The target is cell wall galactomannoprotein from Penicillium, possibly a single domain of it.

Target sequence: MQFKLSTIVGLLAVASPALAVDAVSRIDGFTVLAKDVQTTANSIELTNALSKASDTIDRFYKLHNAERLAKNDLARKGEALAADQQQAACNSFTNYASAATDMLNTVKEKQVDVELVGKGYQMAAHLRALEGVNDDFADLLTELLAPSCGSSLADTIKDLDKLLTSTKKAYTYGLP

Starting minibinder: MKLTPGEKNVIKIIGKQMKELTDYAKKKLEKSPENPIEVFKEIDSKFKKRKDDNAKALEKIAKAHQ

A model of the two together, with the target as the first chain:
């Protein structure tokens, strides 16, 4: 029963431009959210650290929640993408990985200020949540996009996951 | 920034208080890993005055060096 037709459900969706646009649009949305997190985190100074760390954490939540929702929506549809749609999504994910890298480096740079205002444990919890949902989303993307961008996608996922894990661990009171 | 001995001591005390908060929060999160938002709300409420006072002290120190 593997490809049969769920099959039924997937007949139009396999060919559907709406699914392809949705994946690219969702991933480009992660890029916007990651840049918003980075900008807010970059504004953290001792003069504003409690409020700006809180704002940064709220925006961080929006990012990993958006990834979780996108993963669930795309997994529910369960269909292959055309090759050009796969390539567009690969390019979008590469852009996201770049923005997320900048975000994570900024969050790491601000660690002392965030911890001095008692928000370090919340940041670590959100980094763990992003790590988990990014692993799940990356598994889905590997399945959907591997024909067009296989090893390049795998390297990008690996590098981002490594930085996520190291950023989580850099926070003094991170969760396992 | 070049801190006075008094300013360094304030930051050290704040760091110890925030470590205590974090150790308490970590314990709660280990017991309720599926409900982190409720733990955040509990911790924010329990330590609100201390966090607000510490944030004001940090702001005062930072402004003295602008």
């Amino acid at each position: 029963m593997q490809f049969k037709l769920s099959t039924i459900v997937g007949l139009l969706a396999v060919a559907s431009p709406a699914l392809a646009v949705d994946a690219v649009s969702r991933i480009d949305g992660f890029t916007v959210l990651a840049k918003d997190v980075q900008t807010t985190a970059n504004s953290i100074e001792l003069t504003n650290a409690l409020s700006k760390a809180s704002d940064t954490i709220d925006r961080f939540y929006k990012l990993h929640n958006a990834e979780r929702l996108a993963k669930n929506d795309l997994a529910r549809k369960g269909e292959a993408l055309a090759a050009d749609q796969q390539q567009a999504a690969c390019n979008s994910f590469t852009n996201y990985a770049s923005a997320a890298t900048d975000m994570l480096n900024t969050v790491k740079e601000k660690q002392v200020d965030v911890e001095l205002v008692g928000k370090g444990y919340q940041m670590a919890a959100h980094l763990r949540a992003l790590e988990g949902v990014n692993d799940d989303f990356a598994d889905l993307l590997t399945e959907l996009l591997a024909p067009s961008c296989g090893s390049s996608l795998a390297d990008t996922i690996k590098d981002l996951d490594k930085l996520l894990t190291s950023t989580k661990k850099a926070y003094t009171y991170g969760l396992p | 920034m070049k801190l006075t001995p008094g300013e360094k001591n304030v930051i050290k005390i704040i760091g110890k208080q925030m470590k205590e908060l974090t150790d308490y929060a970590k314990k709660k999160l280990e017991k309720s890993p599926e409900n982190p938002i409720e733990v955040f709300k509990e911790i924010d409420s329990k330590f609100k005055k201390r966090k607000d006072d510490n944030a004001k002290a940090l702001e005062k120190i930072a402004k003295a060096h602008q």

All structures and binding outcomes here are computed predictions, not measurements.

## Variant 1

With Lys26 to Ser and Ile43 to Tyr, the binder's engagement with the target likely fades sharply relative to the template, initially the starting design. Lys26, on helix 1, has no stable contact, while Ile43, on helix 2, rests against the target's Tyr121. The variant cannot be placed reliably. Tyrosine may be too bulky here, but either mutation could be responsible.

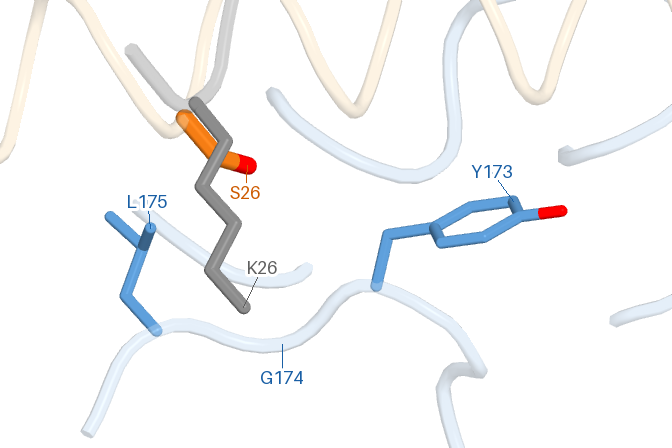
Lys26 to Ser, overlaid on the template's pose, with the old side chain gray, the new one orange and the target's Tyr173, Gly174 and Leu175 blue. The close-ups each come from a single predicted structure, whose polar contacts are dashed; the text follows the consensus of the predictions, so the two can differ.

## Variant 2

For Leu29 to Ile with Asp52 to Phe, we'd expect weaker binding than the template's. Position 29, on helix 1, loses its faint contact with the target's Tyr121, and position 52, on helix 2, still only grazes the target's Leu50. The binder's Asp44 and Lys51 gain hydrogen bonds to Tyr121, so the contacts don't readily explain the decline.

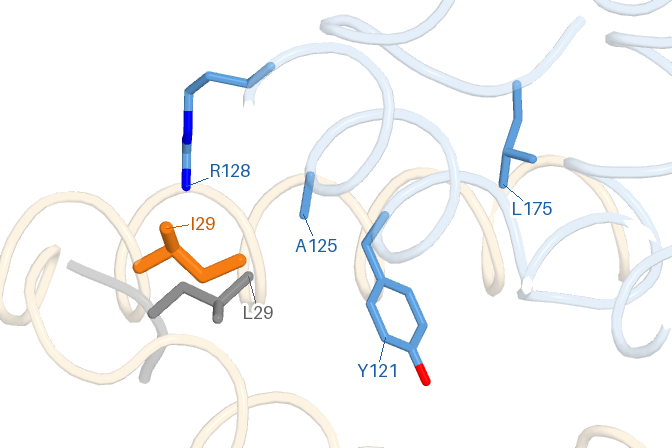
Leu29 to Ile, beside the target's Tyr121, Ala125, Arg128 and Leu175.

## Variant 3

One change is made to helix 1: Thr22 to Val. The predicted outcome is a steep decline in binding. Thr22 only brushes the target's Tyr121, and the variant has no dependable pose. Valine swaps a hydroxyl for a methyl, so polarity may matter, though the contacts don't show why.

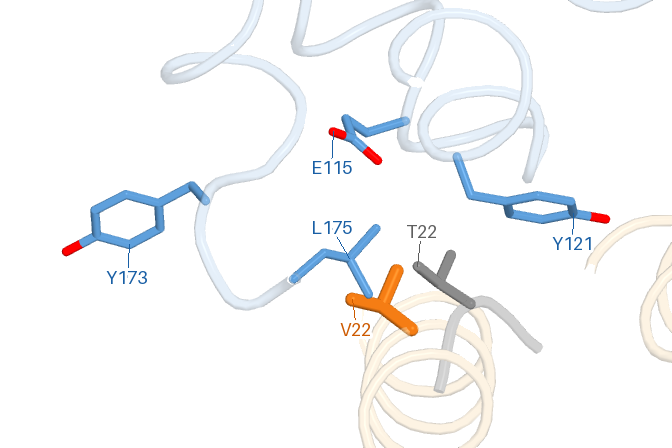
Thr22 to Val, near the target's Glu115, Tyr121, Tyr173 and Leu175.

## Variant 4

In terms of predicted binding, Ala62 to Leu is a large step backward. Ala62, near the end of helix 2, lies against the target's loop residue Leu46. With leucine the placement becomes uncertain, suggesting little room for a larger side chain.

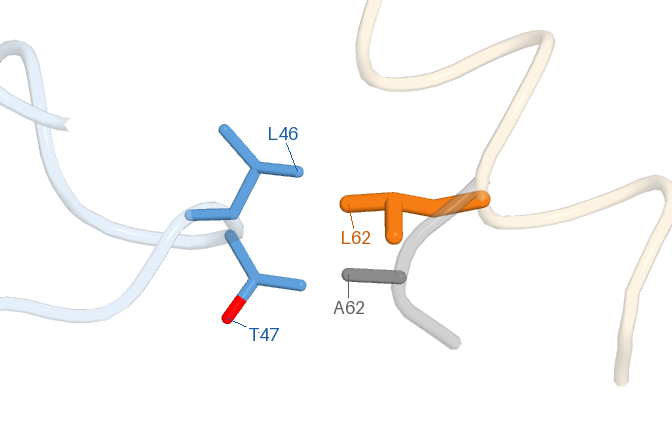
Ala62 to Leu, with the target's Leu46 and Thr47.

## Variant 5

Provided Met18 to Trp and Lys51 to Arg are both present, the binder's hold is predicted to loosen greatly. Met18, on helix 1, covers the target's Leu116, Val117 and Gly118, where a rigid double ring may not fit. On helix 2, arginine retains the positive charge that Lys51 places near the target's Lys119. No trustworthy pose emerges.

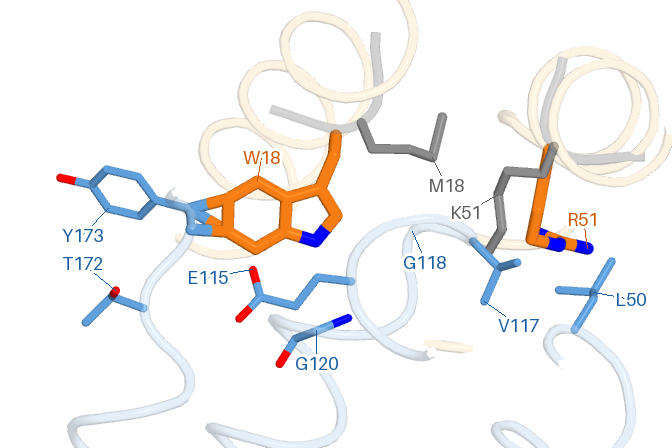
Met18 to Trp and Lys51 to Arg, among target residues including Leu50, Val117 and Gly118.

## Variant 6

All told, the Met18 to Phe variant is predicted to bind far more weakly. This mutation alone leaves the pose unsettled. With both aromatic replacements faring badly, the target's Leu116 to Gly118 stretch seems to suit methionine's slim, flexible chain.

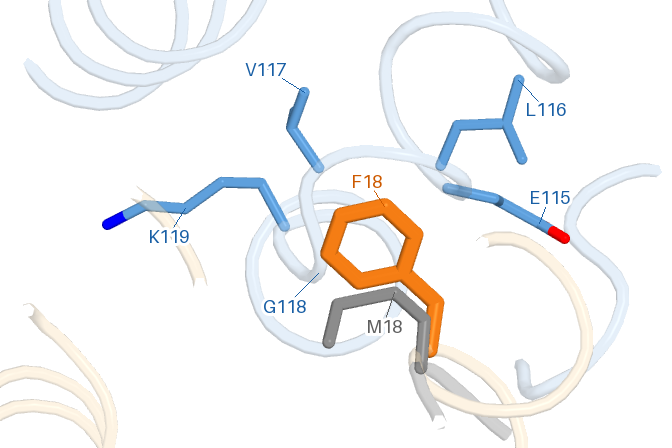
Met18 to Phe, overlaid on the template's pose beside target residues Glu115 through Lys119.

## Variant 7

With Asp44 to Asn and Glu59 to Lys, engagement likely falls off steeply. Both sit on helix 2: Asp44 forms a salt bridge with the target's Lys119 and a hydrogen bond to its Gln122, while Glu59 leans on its Thr47. The variant lacks a reliable pose. Neutral asparagine cannot keep the salt bridge, a plausible cause, although the charge reversal at 59 may contribute.

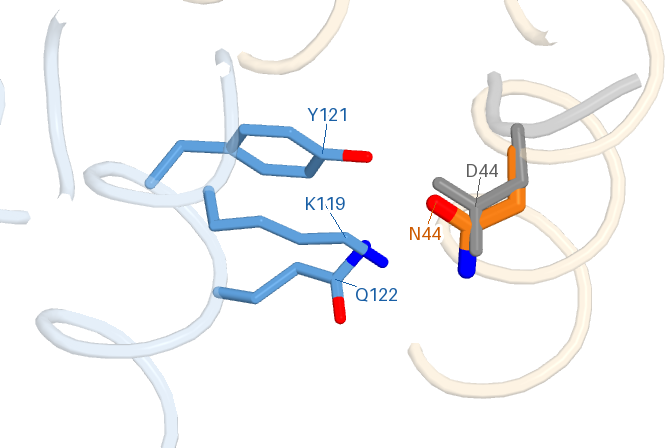
Asp44 to Asn, overlaid on the template's pose with the target's Lys119, Tyr121 and Gln122.

## Variant 8

For Lys19 to Ile with Gln66 to His, we'd expect much weaker binding. Lys19, on helix 1, has no lasting contact, and the terminal Gln66 merely skims the target's Thr47. These sparse contacts don't explain why the variant's placement becomes doubtful.

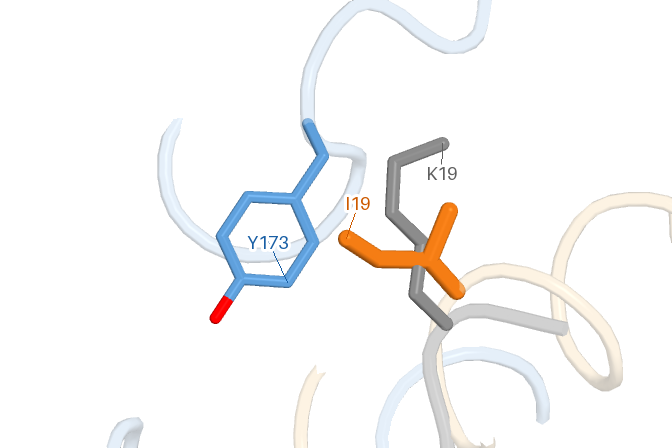
Lys19 to Ile, near the target's Tyr173.

## Variant 9

Helix 1 receives one mutation, Leu21 to Ile. The computed result is a large drop in binding. Leu21 presses against the target's Tyr121, whereas the variant finds no secure position. Isoleucine is the same size but branches nearer the backbone, so shape probably matters here.

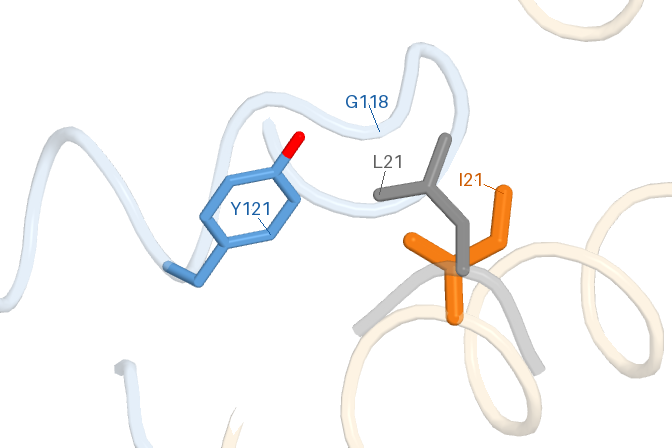
Leu21 to Ile, with the target's Gly118 and Tyr121.

## Variant 10

In terms of predicted binding, Ile43 to Val is an improvement over the template. Valine, one carbon smaller, keeps the contact with the target's Tyr121, and the binder's Leu29 now packs against that ring too. Trimming may let the tyrosine settle between the helices, which also fits the poor showing of the variant with Tyr43. This becomes the template.

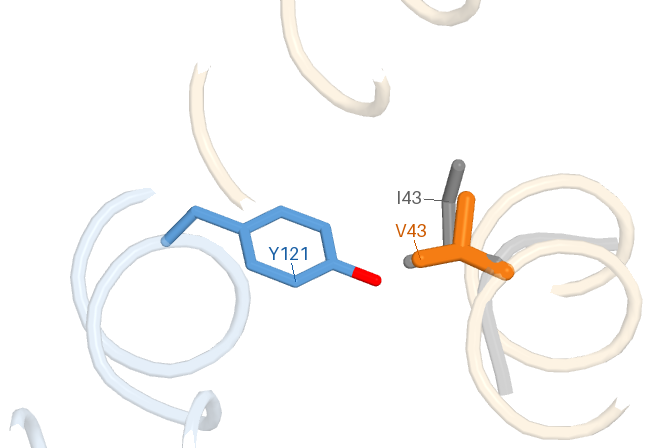
Ile43 to Val, beside the target's Tyr121.

## Variant 11

Provided Ile37 to Trp and Leu58 to Pro are present, the binder's hold should slacken considerably in the model. On helix 2, Ile37 grazes the target's His126 and Leu58 meets its Leu116. No convincing pose remains. Proline tends to break helices, making it the likelier culprit, but tryptophan's bulk may also count.

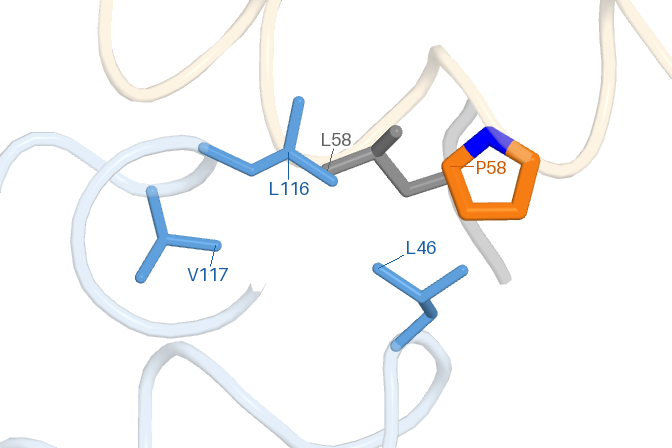
Leu58 to Pro, with the target's Leu46, Leu116 and Val117.

## Variant 12

All told, the variant with Leu29 to Ile and Lys51 to Asp is predicted to bind about as well as the template. Ile29 keeps contact with the target's Tyr121, which gains the binder's Thr22 as a partner but loses Val43. Asp51 removes the like charge near the target's Lys119 but gives up most packing on its Leu50. These effects may cancel, and the template stays.

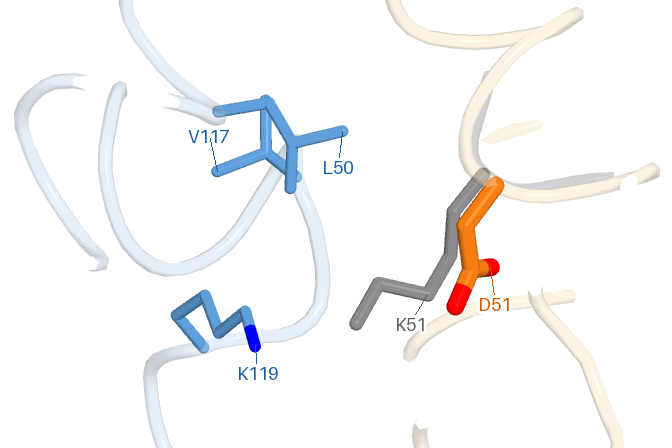
Lys51 to Asp, with the target's Leu50, Val117 and Lys119.

## Variant 13

With Ala62 to Gly, engagement likely intensifies. Glycine only brushes the target's Leu46 and Thr47, but the binder's Met1 now reaches Leu46, and its Leu21 reaches the target's Gly118. Taken with the leucine result, this suggests that less bulk here lets the binder seat better. Gly62 joins Val43 in the template.

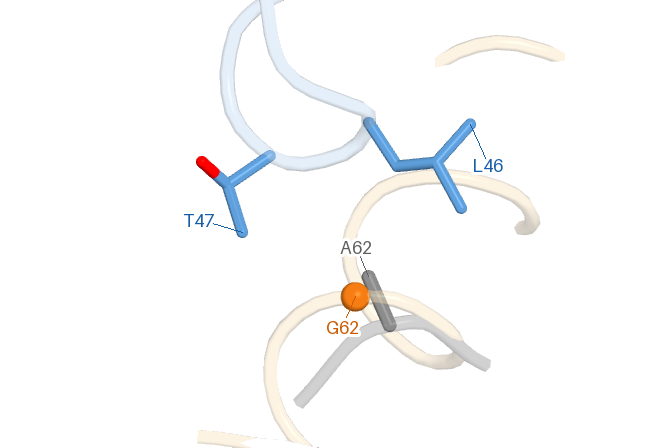
Ala62 to Gly, with the target's Leu46 and Thr47.

## Variant 14

For Ile37 to Leu with Lys51 to Ile, we'd expect stronger binding than the template's. Position 37 trades a marginal contact with the target's His126 for packing on its Tyr61. Ile51 lies against the target's Leu50 and removes the like charge near its Lys119, offering a hydrophobic surface that aspartate lacked. Either mutation could supply the gain, and both are carried forward.

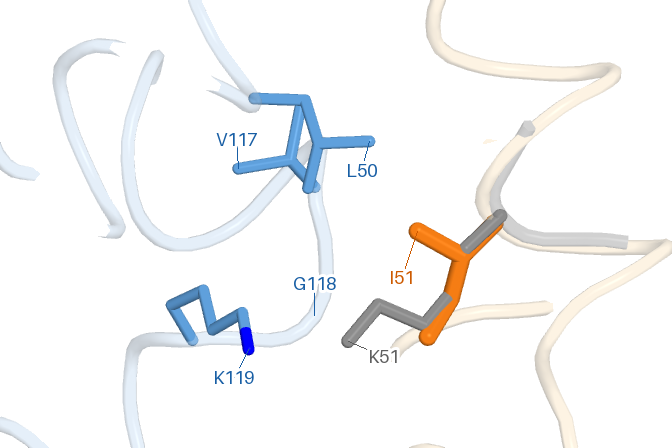
Lys51 to Ile, with the target's Leu50, Val117, Gly118 and Lys119.

## Variant 15

A change is made to helix 2: Leu58 to Phe. The predicted outcome for binding is a decline. Phenylalanine retains leucine's contacts with the target's Leu46 and Leu116 and adds Val117. The ring may fit awkwardly despite its longer reach, so Leu58 stays.

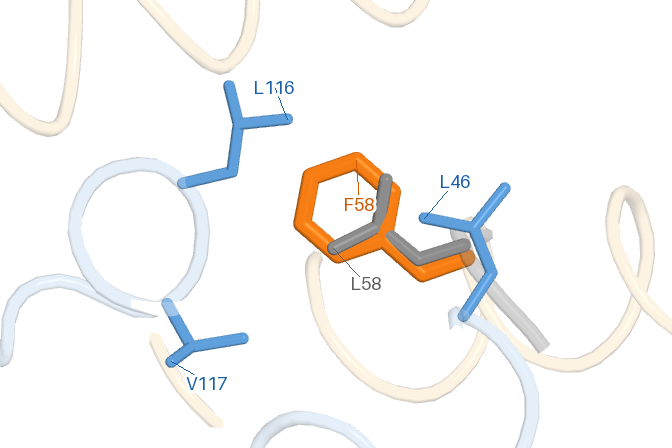
Leu58 to Phe, with the target's Leu46, Leu116 and Val117.

## Variant 16

In terms of predicted binding, Lys63 to Met is neither a clear gain nor a loss. Both side chains, late in helix 2, scarcely reach the target's Thr47, so charge here probably matters little. The template keeps lysine.

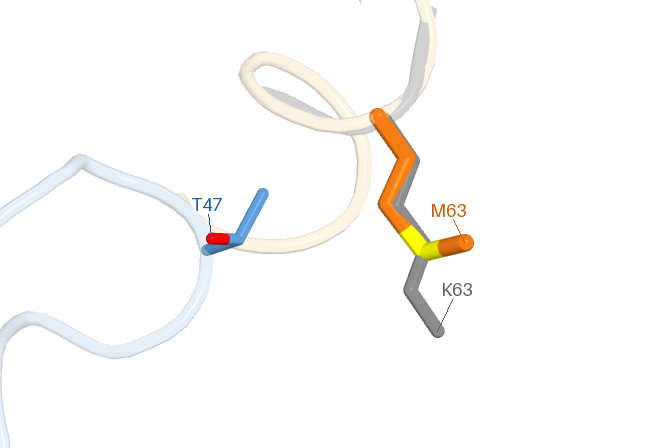
Lys63 to Met, near the target's Thr47.

## Variant 17

Provided Ala25 to Val and Glu59 to Gln are present, the binder's hold is expected to loosen. Val25, on helix 1, still meets the target's Tyr121. Position 59 stays against the target's Thr47, exchanging a backbone-to-backbone hydrogen bond with Leu46 for a bond to Thr47's backbone. The binder's Asp44 gains a hydrogen bond to Tyr121, but its Met18, Leu21 and Leu29 lose the target's Val117, Gly118 and Tyr121, respectively. Valine may push helix 1 outward, though neither mutation is tested alone. Neither is kept.

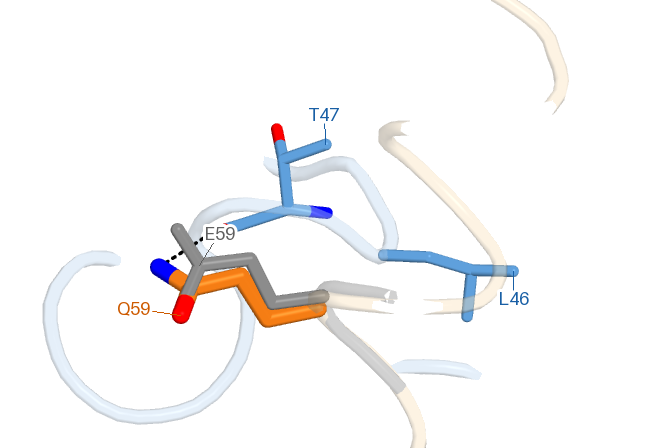
Glu59 to Gln, with the target's Leu46 and Thr47.

## What the target wants

The best design is variant 14, predicted to bind far better than the start. It carries Ile37 to Leu, Ile43 to Val, Lys51 to Ile and Ala62 to Gly.

Final sequence: MKLTPGEKNVIKIIGKQMKELTDYAKKKLEKSPENPLEVFKEVDSKFKKRIDDNAKALEKIGKAHQ

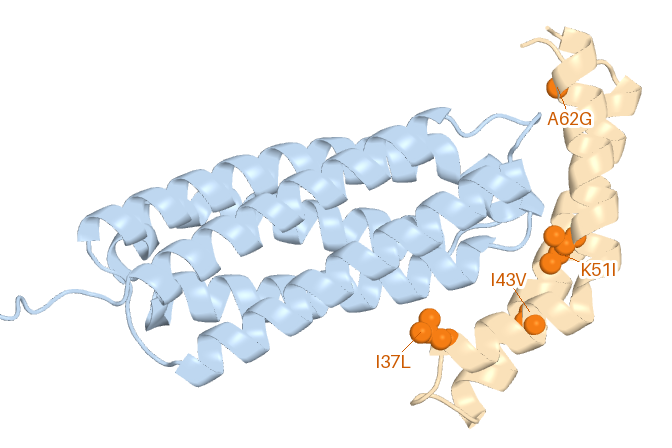
The whole final complex, with the target pale blue, the binder pale orange and the mutated side chains as orange spheres.

The predictions favor closely fitted hydrophobic side chains. The binder's Leu21, Ala25, Leu29, Phe40 and Val43 gather around the target's Tyr121, with leucine preferred to isoleucine at 21 and valine to isoleucine at 43. Its Ile11, Ile14, Met18 and Leu58 cover the target's Leu116, with flexible, nonaromatic chains favored at 18 and 58. Leu37 meets the target's Tyr61, while Ile51 and Ala55 meet its Leu50.

Among polar residues, the predictions favor retaining the binder's Thr22, its Glu59 beside the target's Leu46 and Thr47, and its acidic Asp44 opposite the target's Lys119, though the last two were only changed alongside other mutations. Position 62 does best with glycine. They argue against added bulk at 18, 58 and 62, and more tentatively against bulk at 25 and 43, positive charge at 51 and proline in helix 2.